# Teaching an antibody to hold a bacterial signal peptidase

## The starting design and how it sits

The target is a bacterial signal peptidase I, possibly only one domain of it; enzymes of this family cut signal peptides from exported proteins. The binder is an antibody Fv, with a heavy chain (HC) and a light chain (LC). Residues are numbered sequentially along each chain shown.

Target sequence: MLFFYLVIYLFIGFCRYKVFKKAGREDAWAGFVPVYNAIVLSQIIKKPSWFFILFYVPFVFYYAYFVTGDKLGKGFGKGENSTVWGVIGLLTGLFVNMIAHAFGSDQFDSSAVPDETA

Starting design, HC then LC: VH: EVQLQQSGPELEKPGASVKISCKASGYTFTVYHMNWVKQSNGKSLEWIGNIFPATGRTSYNQKFKGRATLTVDKSSSTAYMQLKSLTSEDSAVYYCARTNNQYEGMDYWGQGTTLTVSS VL: DIQMTQSPASLSASVGETVTITCRASKNVYYYLAWYQQKQGKSPQLLVYNANNLLEGVPSRFSGSGSGTQFSLKINSLQPEDFGSYYCQHHYNNLYTFGGGTKLEIK

Folding the sequences together gives this model.
């Protein structure tokens, strides 16, 4: 039981690692670190670092997953289809998003992620 | 360990073209934007444009659009800036500079390439 | 287009003094502003990012402040190695504009 959870965690951690590397993070190893991976992800999508808290707030985490999926989609060149990736993020808790972006051929372009106005 | 090594000084005549190189080392070349910046009279700085090496996507300052062309060679981790239709006003020092994606600032700069355009 | 107005254009100060350089944007650039230092004969170096964050390795006597359209770089207890030129630069909407620069001379 614990072994399977560890394997799944390490796999998704590796997917996050690859996504963070594509985003040019020097701290891409954060993909394996609980909590810190959410902070790094918030920075990649150009949200304040405290945005990661929303992933742990009941009902609000649906919004956080959608926004993150959408903005990652924009960074990975999905353009008009980024909303679909927002929905996938909401429905899968970003699980499908991380796998797809980690192993896909698309490159991450930070200039395609809109600047935060707040 | 991050280093940006630019090509040497250039001397050109008005109307000619020049191509300046910037060789990157010490980091993953394809995941950071490369910027080009002009410094006139040792004082004013002007952003020329940038290129994303992974895709070749470019953005240009409107002032240089049509005259400047930014390219990369991913196999050699080298960025290039070509400037056409040179005038004496193009005499300046040109820098390449990497954008740090975390800070969205230019954290590493090349040593500069002096371009002299004389009639 | 967003214009960056930097003042003063030049400044002379003694070692140990505190100086402030200001930068004004013609439009709101929020916190998307950086400060650079350029020593004579050298390339520019990033000092401050996102208006008020010091890059690692930058002495704590440097501080950035401001948001929106008004920004400042403050240097406490000026040192001889602080001589040079300083530039502000916004990067709002992936466009980059530099201020006109401030030459800091140590008396």
């Amino acid at each position: 039981m614990l072994f399977f959870y560890l394997v799944i965690y390490l796999f998704i951690g590796f997917c996050r690692y690859k996504v963070f590397k594509k985003a040019g993070r020097e701290d891409a190893w954060a993909g394996f670190v609980p909590v810190y991976n959410a902070i790094v992800l918030s920075q990649i999508i150009k949200k304040p670092s405290w945005f990661f808290i929303l992933f742990y707030v009941p009902f609000v985490f649906y919004y956080a997953y959608f926004v993150t999926g959408d903005k990652l989609g924009k960074g990975f060149g999905k353009g008009e289809n980024s909303t679909v990736w927002g929905v996938i993020g909401l429905l899968t808790g970003l699980f499908v998003n991380m796998i797809a972006h980690a192993f896909g051929s698309d490159q991450f372009d930070s200039s395609a992620v809109p600047d935060e106005t707040a | 360990e991050v280093q940006l090594q630019q090509s040497g000084p250039e001397l050109e005549k008005p109307g000619a073209s020049v191509k300046i190189s910037c060789k990157a080392s010490g980091y993953t070349f394809t995941v950071y934007h490369m910027n080009w910046v002009k410094q006139s009279n040792g004082k004013s700085l002007e952003w020329i444009g940038n290129i994303f090496p992974a895709t070749g996507r470019t953005s240009y300052n409107q002032k240089f659009k049509g005259r400047a062309t930014l390219t990369v060679d991913k196999s050699s981790s080298t960025a290039y800036m070509q400037l056409k239709s040179l005038t004496s006003e193009d005499s300046a020092v040109y820098y390449c500079a990497r954008t740090n994606n975390q800070y969205e600032g230019m954290d590493y700069w090349g040593q500069g390439t002096t371009l002299t355009v004389s009639s | 287009d967003i214009q960056m107005t930097q003042s003063p254009a030049s400044l002379s100060a003694s070692v140990g003094e505190t100086v402030t350089i200001t930068c004004r944007a013609s439009k709101n650039v929020y916190y998307y502003l950086a400060w650079y230092q350029q020593k004579q004969g050298k390339s520019p170096q990033l000092l401050v990012y996102n208006a008020n964050n010091l890059l690692e390795g930058v002495p704590s006597r440097f501080s950035g402040s401001g948001s929106g359209t008004q920004f400042s770089l403050k240097i406490n207890s000026l040192q001889p190695e602080d001589f040079g030129s300083y530039y502000c630069q916004h990067h709002y909407n992936n466009l980059y504009t530099f201020g006109g620069g401030t030459k800091l001379e140590i008396k």

All structures and binding effects described here were computed, and none has been tested at the bench.

In the starting model, HC covered two stretches of the target. Near target residues 23 to 26, the Tyr32 side chain hydrogen-bonded to the backbone of Gly24, Asn101 did the same to Ala23, Gln102 packed on Arg25, and Arg98 formed a salt bridge with Glu26. Around Asp109, His33 supplied a hydrogen bond and Arg57 a salt bridge, while Phe52 packed on Phe108 and Asp109, and Ala54 on Gln107. HC Glu104 paired with target Lys46 but also lay close to Asp115, which has the same charge.

LC gripped the target's C-terminal tail. Tyr30 packed on Thr117, Tyr32 and Tyr92 on Asp115, and Tyr32 also contacted Glu116. Asn93 made a backbone hydrogen bond to Asp115, and Asn94 reached Ser111.

## HC His33Arg

This candidate changed HC His33, in CDR-H1, to arginine. It was predicted to bind more weakly than the starting design, which therefore stayed the best design so far. His33 had hydrogen-bonded to target Asp109. Arg33 made a salt bridge with Asp109 and added contacts to Ser111, so the contacts don't explain the loss. Arginine's greater bulk may have been a poor fit here.

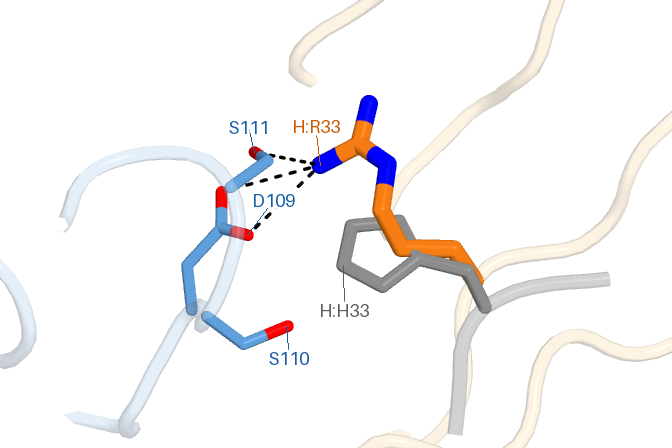
Close-up of HC His33Arg, with the old side chain in gray, the new one in orange and target Asp109, Ser110 and Ser111 in blue. These views use one predicted model apiece and draw its polar contacts as dashes; a bond that most other predictions lack is treated as absent in the text.

## HC Ala54Asn + HC Glu104His

Two HC swaps came together here, Ala54Asn in CDR-H2 and Glu104His in CDR-H3. The pair was predicted to be severely damaging, and the starting design was kept. Ala54 had packed on target Gln107, and Glu104 had balanced its salt bridge to Lys46 against its closeness to Asp115. The model gave no trustworthy placement for the new side chains, so their contacts can't be read, nor can the blame be divided.

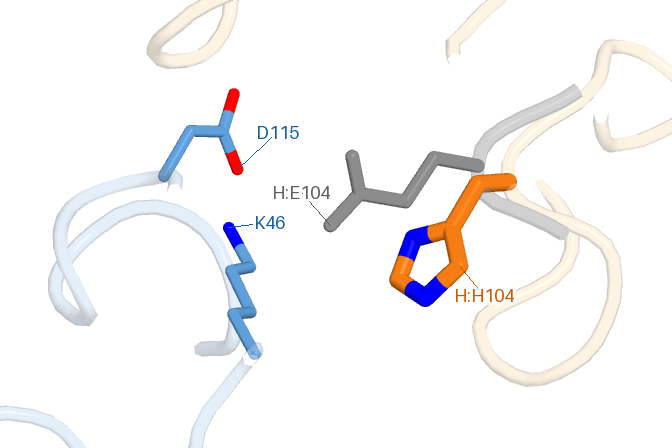
Close-up of HC Glu104His, with target Lys46 and Asp115.

## HC Val31Glu

Here HC Val31, in CDR-H1, became glutamate. The candidate was far less likely to bind, by the model, and the starting design remained the reference. Val31 had made only slight contact with target Lys21, Lys22 and Gly24. An acid near two lysines might sound helpful, yet no reliable position emerged for Glu31. The contacts offer no explanation; one possibility is that a charged side chain suits this edge less well than a small nonpolar one.

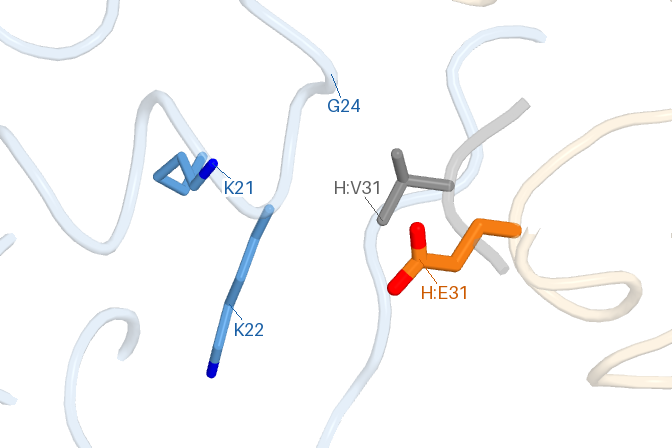
Close-up of HC Val31Glu, with target Lys21, Lys22 and Gly24.

## HC Glu104Phe

This swap put phenylalanine at HC Glu104, in CDR-H3. It was predicted to strengthen binding and became the best design so far. The salt bridge to target Lys46 was gone, but Phe104 packed on Lys46 and Ser110 instead. Elsewhere, LC Asn94 lost its hydrogen bond to the backbone of Ser111. A likely reason for the net gain is that removing the acid also removed its repulsion from Asp115.

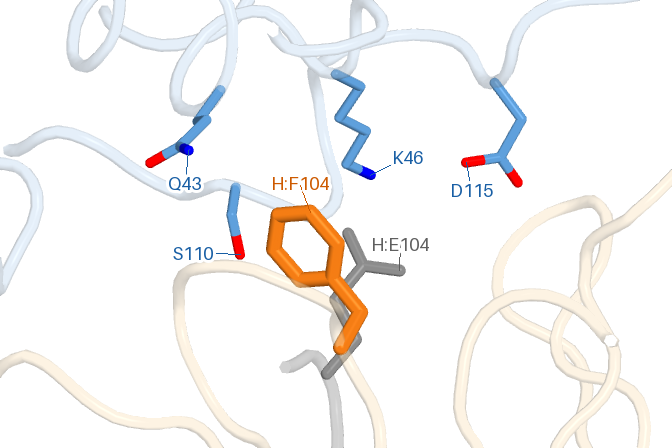
Close-up of HC Glu104Phe, with target Gln43, Lys46, Ser110 and Asp115.

## HC Phe52Val + LC Tyr32Ser

One swap on each chain was combined: HC Phe52Val in CDR-H2 and LC Tyr32Ser in CDR-L1. Predicted binding was much weaker, so the Phe104 design was retained. HC Phe52 had packed on target Phe108 and Asp109; LC Tyr32 had packed on Asp115 and Glu116 and hydrogen-bonded to the backbone of Glu116. Neither replacement was placed with confidence. Both are smaller, so lost packing surface may be to blame, but the two effects can't be separated.

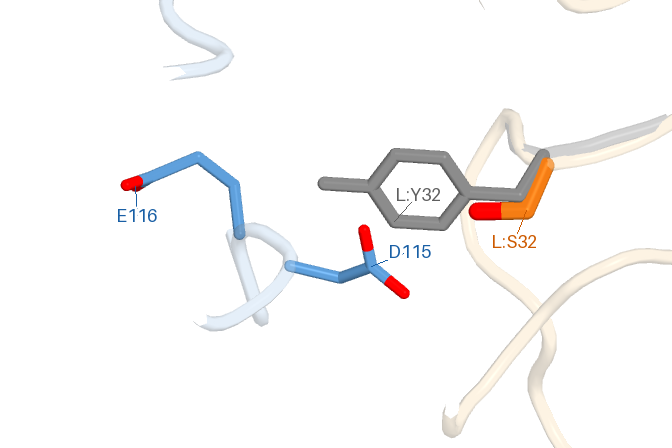
Close-up of LC Tyr32Ser, the variant laid onto the earlier design's pose, with target Asp115 and Glu116.

## HC Asn101Leu + LC Asn93Arg

This candidate joined HC Asn101Leu, in CDR-H3, to LC Asn93Arg, in CDR-L3. It was predicted to bind far more weakly than the best design so far, which was unchanged. In that design, the HC Asn101 side chain hydrogen-bonded to the backbone of target Gly24 and packed on the same residue, while LC Asn93 used its own backbone to hydrogen-bond with Asp115. The model could not place either new side chain dependably. Leucine cannot replace asparagine's side-chain hydrogen bond, but the pair alone doesn't show which swap did the harm.

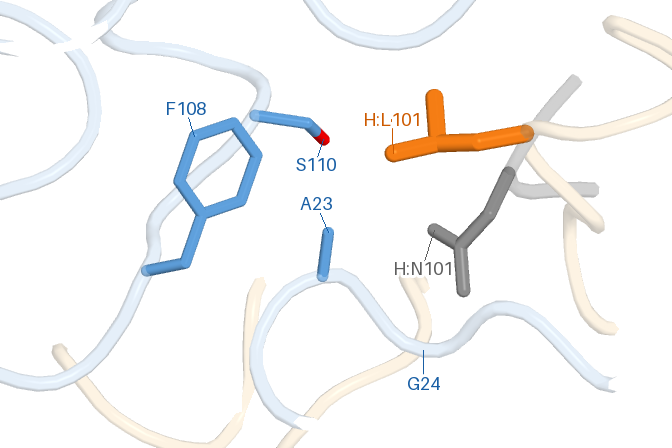
Close-up of HC Asn101Leu, with target Ala23, Gly24, Phe108 and Ser110.

## HC His33Tyr

HC His33 was changed again, now to tyrosine. The swap was predicted to be strongly damaging, and the Phe104 design was kept. His33 had hydrogen-bonded to target Asp109 and packed on Ser111. Tyr33 hydrogen-bonded to both residues and packed on both, so on paper it did more. The contacts fail to account for the result. Like arginine, tyrosine is larger than histidine, which makes limited room a reasonable guess.

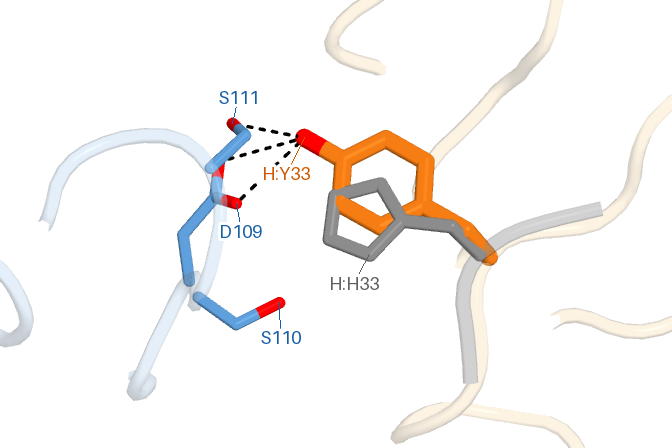
Close-up of HC His33Tyr, with target Asp109, Ser110 and Ser111.

## HC Asn101Leu

This time HC Asn101Leu was made without any partner. It was far less likely to bind, by the model, and was not carried forward. The asparagine's hydrogen bond to the backbone of target Gly24 was again at stake, and Leu101 again had no dependable placement. The leucine is therefore enough to cause a large predicted loss, probably because it is nonpolar where a polar side chain had been bonding. What LC Asn93Arg contributed earlier remains unknown.

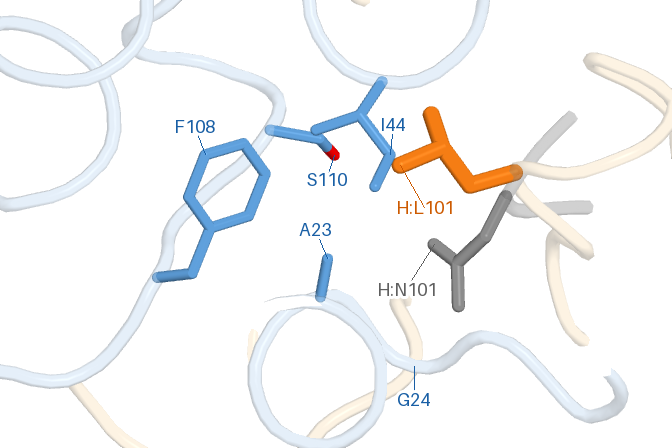
Close-up of HC Asn101Leu, with target Ala23, Gly24, Ile44, Phe108 and Ser110.

## HC Tyr27Arg + LC Tyr30Phe

Two CDR1 swaps were paired, HC Tyr27Arg and LC Tyr30Phe. Together they were predicted to weaken binding, and the Phe104 design stood. HC residue 27 had no steady target contact before or after. LC Tyr30 had packed on target Thr117; Phe30 packed on Thr117 and Ala118, and HC Tyr32 gained packing on Gly24. These modest gains run against the outcome, which the contacts leave unexplained and which can't be assigned to either swap.

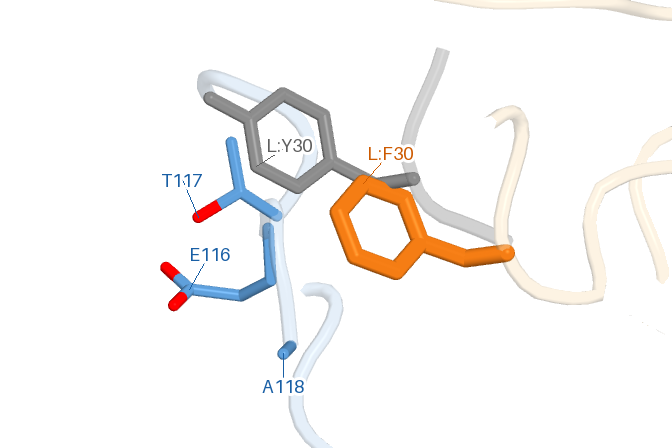
Close-up of LC Tyr30Phe, with target Glu116, Thr117 and Ala118.

## HC Asn101Ser + HC Gln102Leu

Neighboring CDR-H3 residues changed together, HC Asn101Ser and HC Gln102Leu. Predicted binding fell sharply, so the best design so far stayed in place. Asn101 had its side-chain hydrogen bond to the backbone of target Gly24, and Gln102 packed on Arg25 and Gln43. Neither new residue was positioned confidently. Serine is polar but shorter than asparagine, and may not replace its contacts; the share due to Gln102Leu is unknown.

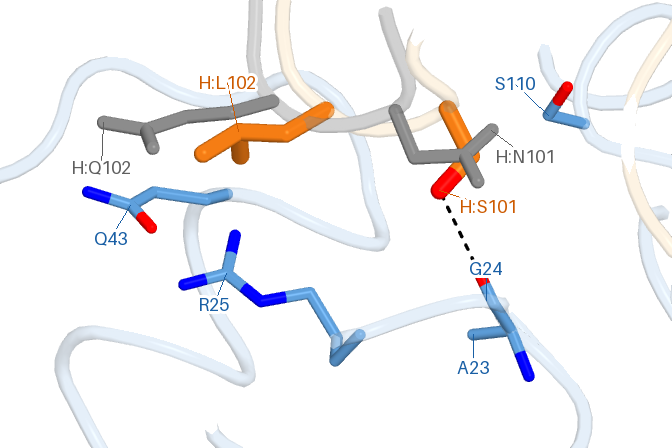
Close-up of HC Asn101Ser and HC Gln102Leu, with target Ala23, Gly24, Arg25, Gln43 and Ser110.

## LC Val29Ile + LC Tyr30Thr

Two adjacent CDR-L1 residues were replaced, LC Val29Ile and LC Tyr30Thr. The pair was predicted to be advantageous and became the best design so far, adding to HC Phe104. Residue 29 had no steady target contact in either form. Tyr30 had packed on target Thr117, whereas Thr30 packed on Ala118, as did nearby LC Asn28. The smaller threonine may have let the loop settle against Ala118, though the two swaps were never tested apart.

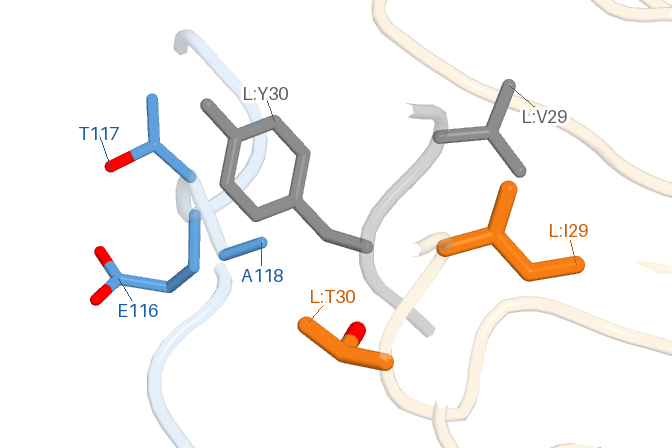
Close-up of LC Val29Ile and LC Tyr30Thr, with target Glu116, Thr117 and Ala118.

## LC His91Arg

LC His91, in CDR-L3, became arginine. This candidate was predicted to bind more tightly and replaced the previous best design. His91 had only grazed target Asp115, while Arg91 formed a salt bridge with it. LC Tyr31 also gained packing on Pro48. The simplest inference is charge: a positive side chain now answered an acid that had been only lightly contacted from this position.

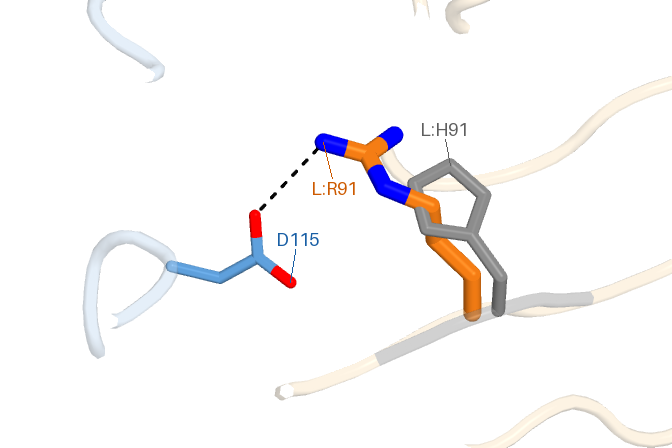
Close-up of LC His91Arg, with target Asp115.

## HC Phe52Leu

HC Phe52, in CDR-H2, was changed to leucine. The swap was predicted to be tolerated, with binding about the same, so the existing best design was kept. Phe52 had packed on target Phe108 and Asp109; Leu52 kept only the Asp109 contact. HC Thr55 gained packing on Gln107, while LC Tyr31 lost its contact with Pro48. Leucine is still sizeable and nonpolar, which may be why the change cost so little.

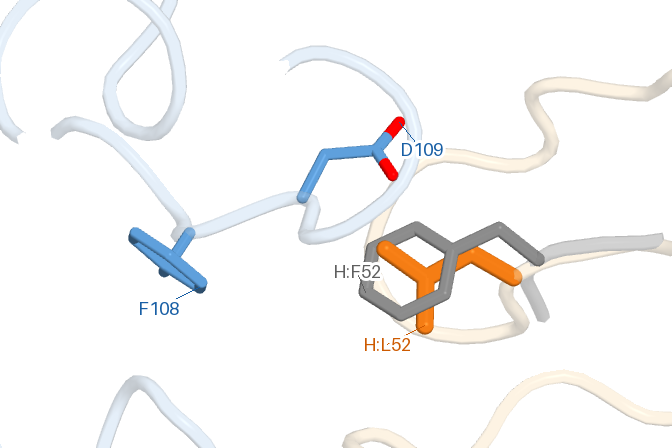
Close-up of HC Phe52Leu, with target Phe108 and Asp109.

## HC Asn101Asp

Aspartate took the place of HC Asn101. The change was predicted to be severely damaging, and the best design so far was untouched. Asp101 gave up the contacts with target Gly24 for a hydrogen bond to Ser110. HC Arg98 gained a salt bridge with Glu26 and Ala54 packed on Gln107, but Tyr32 lost its hydrogen bond to Glu26, His33 its packing on Ser111, and Gln102 its packing on Gln43. Aspartate is close to asparagine in size, so the added negative charge is the likelier culprit.

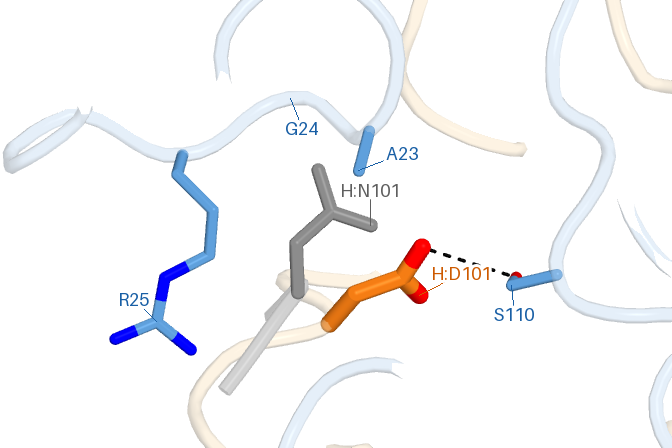
Close-up of HC Asn101Asp, with target Ala23, Gly24, Arg25 and Ser110.

## HC Phe52Tyr

Tyrosine replaced HC Phe52. Predicted binding was far weaker, and the best design was again retained. Phe52 had packed on target Phe108 and Asp109, but Tyr52 had no trustworthy placement. Tyrosine keeps the aromatic ring and adds a polar hydroxyl, so that extra group may be what this site rejects.

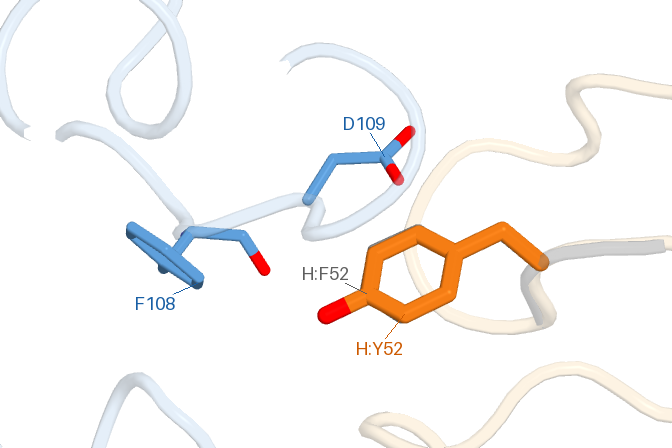
Close-up of HC Phe52Tyr, the variant laid onto the earlier design's pose, with target Phe108 and Asp109.

## The best design overall

The best design combined HC Glu104Phe with LC Val29Ile, Tyr30Thr and His91Arg. It was predicted to bind far more tightly than the starting design, through a confidently modeled interface.

Final design, HC then LC: VH: EVQLQQSGPELEKPGASVKISCKASGYTFTVYHMNWVKQSNGKSLEWIGNIFPATGRTSYNQKFKGRATLTVDKSSSTAYMQLKSLTSEDSAVYYCARTNNQYFGMDYWGQGTTLTVSS VL: DIQMTQSPASLSASVGETVTITCRASKNITYYLAWYQQKQGKSPQLLVYNANNLLEGVPSRFSGSGSGTQFSLKINSLQPEDFGSYYCQHRYNNLYTFGGGTKLEIK

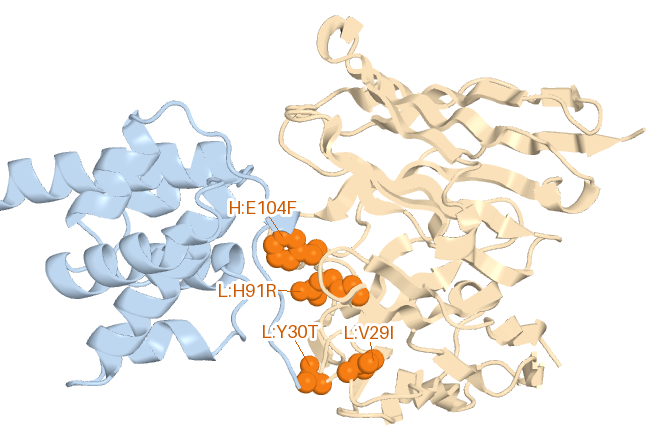
The whole final complex, with the target in pale blue, the binder in pale orange and the side chains that differ from the start as orange spheres.

## What this target wants from a binder

The predictions favor keeping asparagine at HC 101, where its side chain bonds to the backbone of target Gly24. Leucine and aspartate each failed alone, and serine failed alongside another swap. This position appears to need a polar, uncharged side chain of asparagine's size.

At HC 52, facing target Phe108 and Asp109, a large nonpolar side chain is favored: phenylalanine and leucine were nearly equal, while tyrosine was much worse. Valine remains unresolved because it was tested with LC Tyr32Ser. At HC 33, histidine is preferred over the bulkier arginine and tyrosine, even though both made more contacts with the target. Extra contacts do not guarantee better predicted binding.

Near target Asp115, the predictions favor avoiding a binder acid and offering a positive charge where it fits. Phenylalanine improved on glutamate at HC 104, and arginine improved on histidine at LC 91. Losing the acid is not sufficient by itself, since histidine at HC 104 came with a poor result, though in a pair. At LC 30, threonine beside Ala118 looks promising, with its credit shared with LC Val29Ile. Glutamate at HC 31 is best avoided, despite the lysines nearby.

HC Arg57, which pairs with target Asp109, and LC Tyr92, which packs on Asp115, were never varied. They are sensible to keep, but their importance is still an assumption.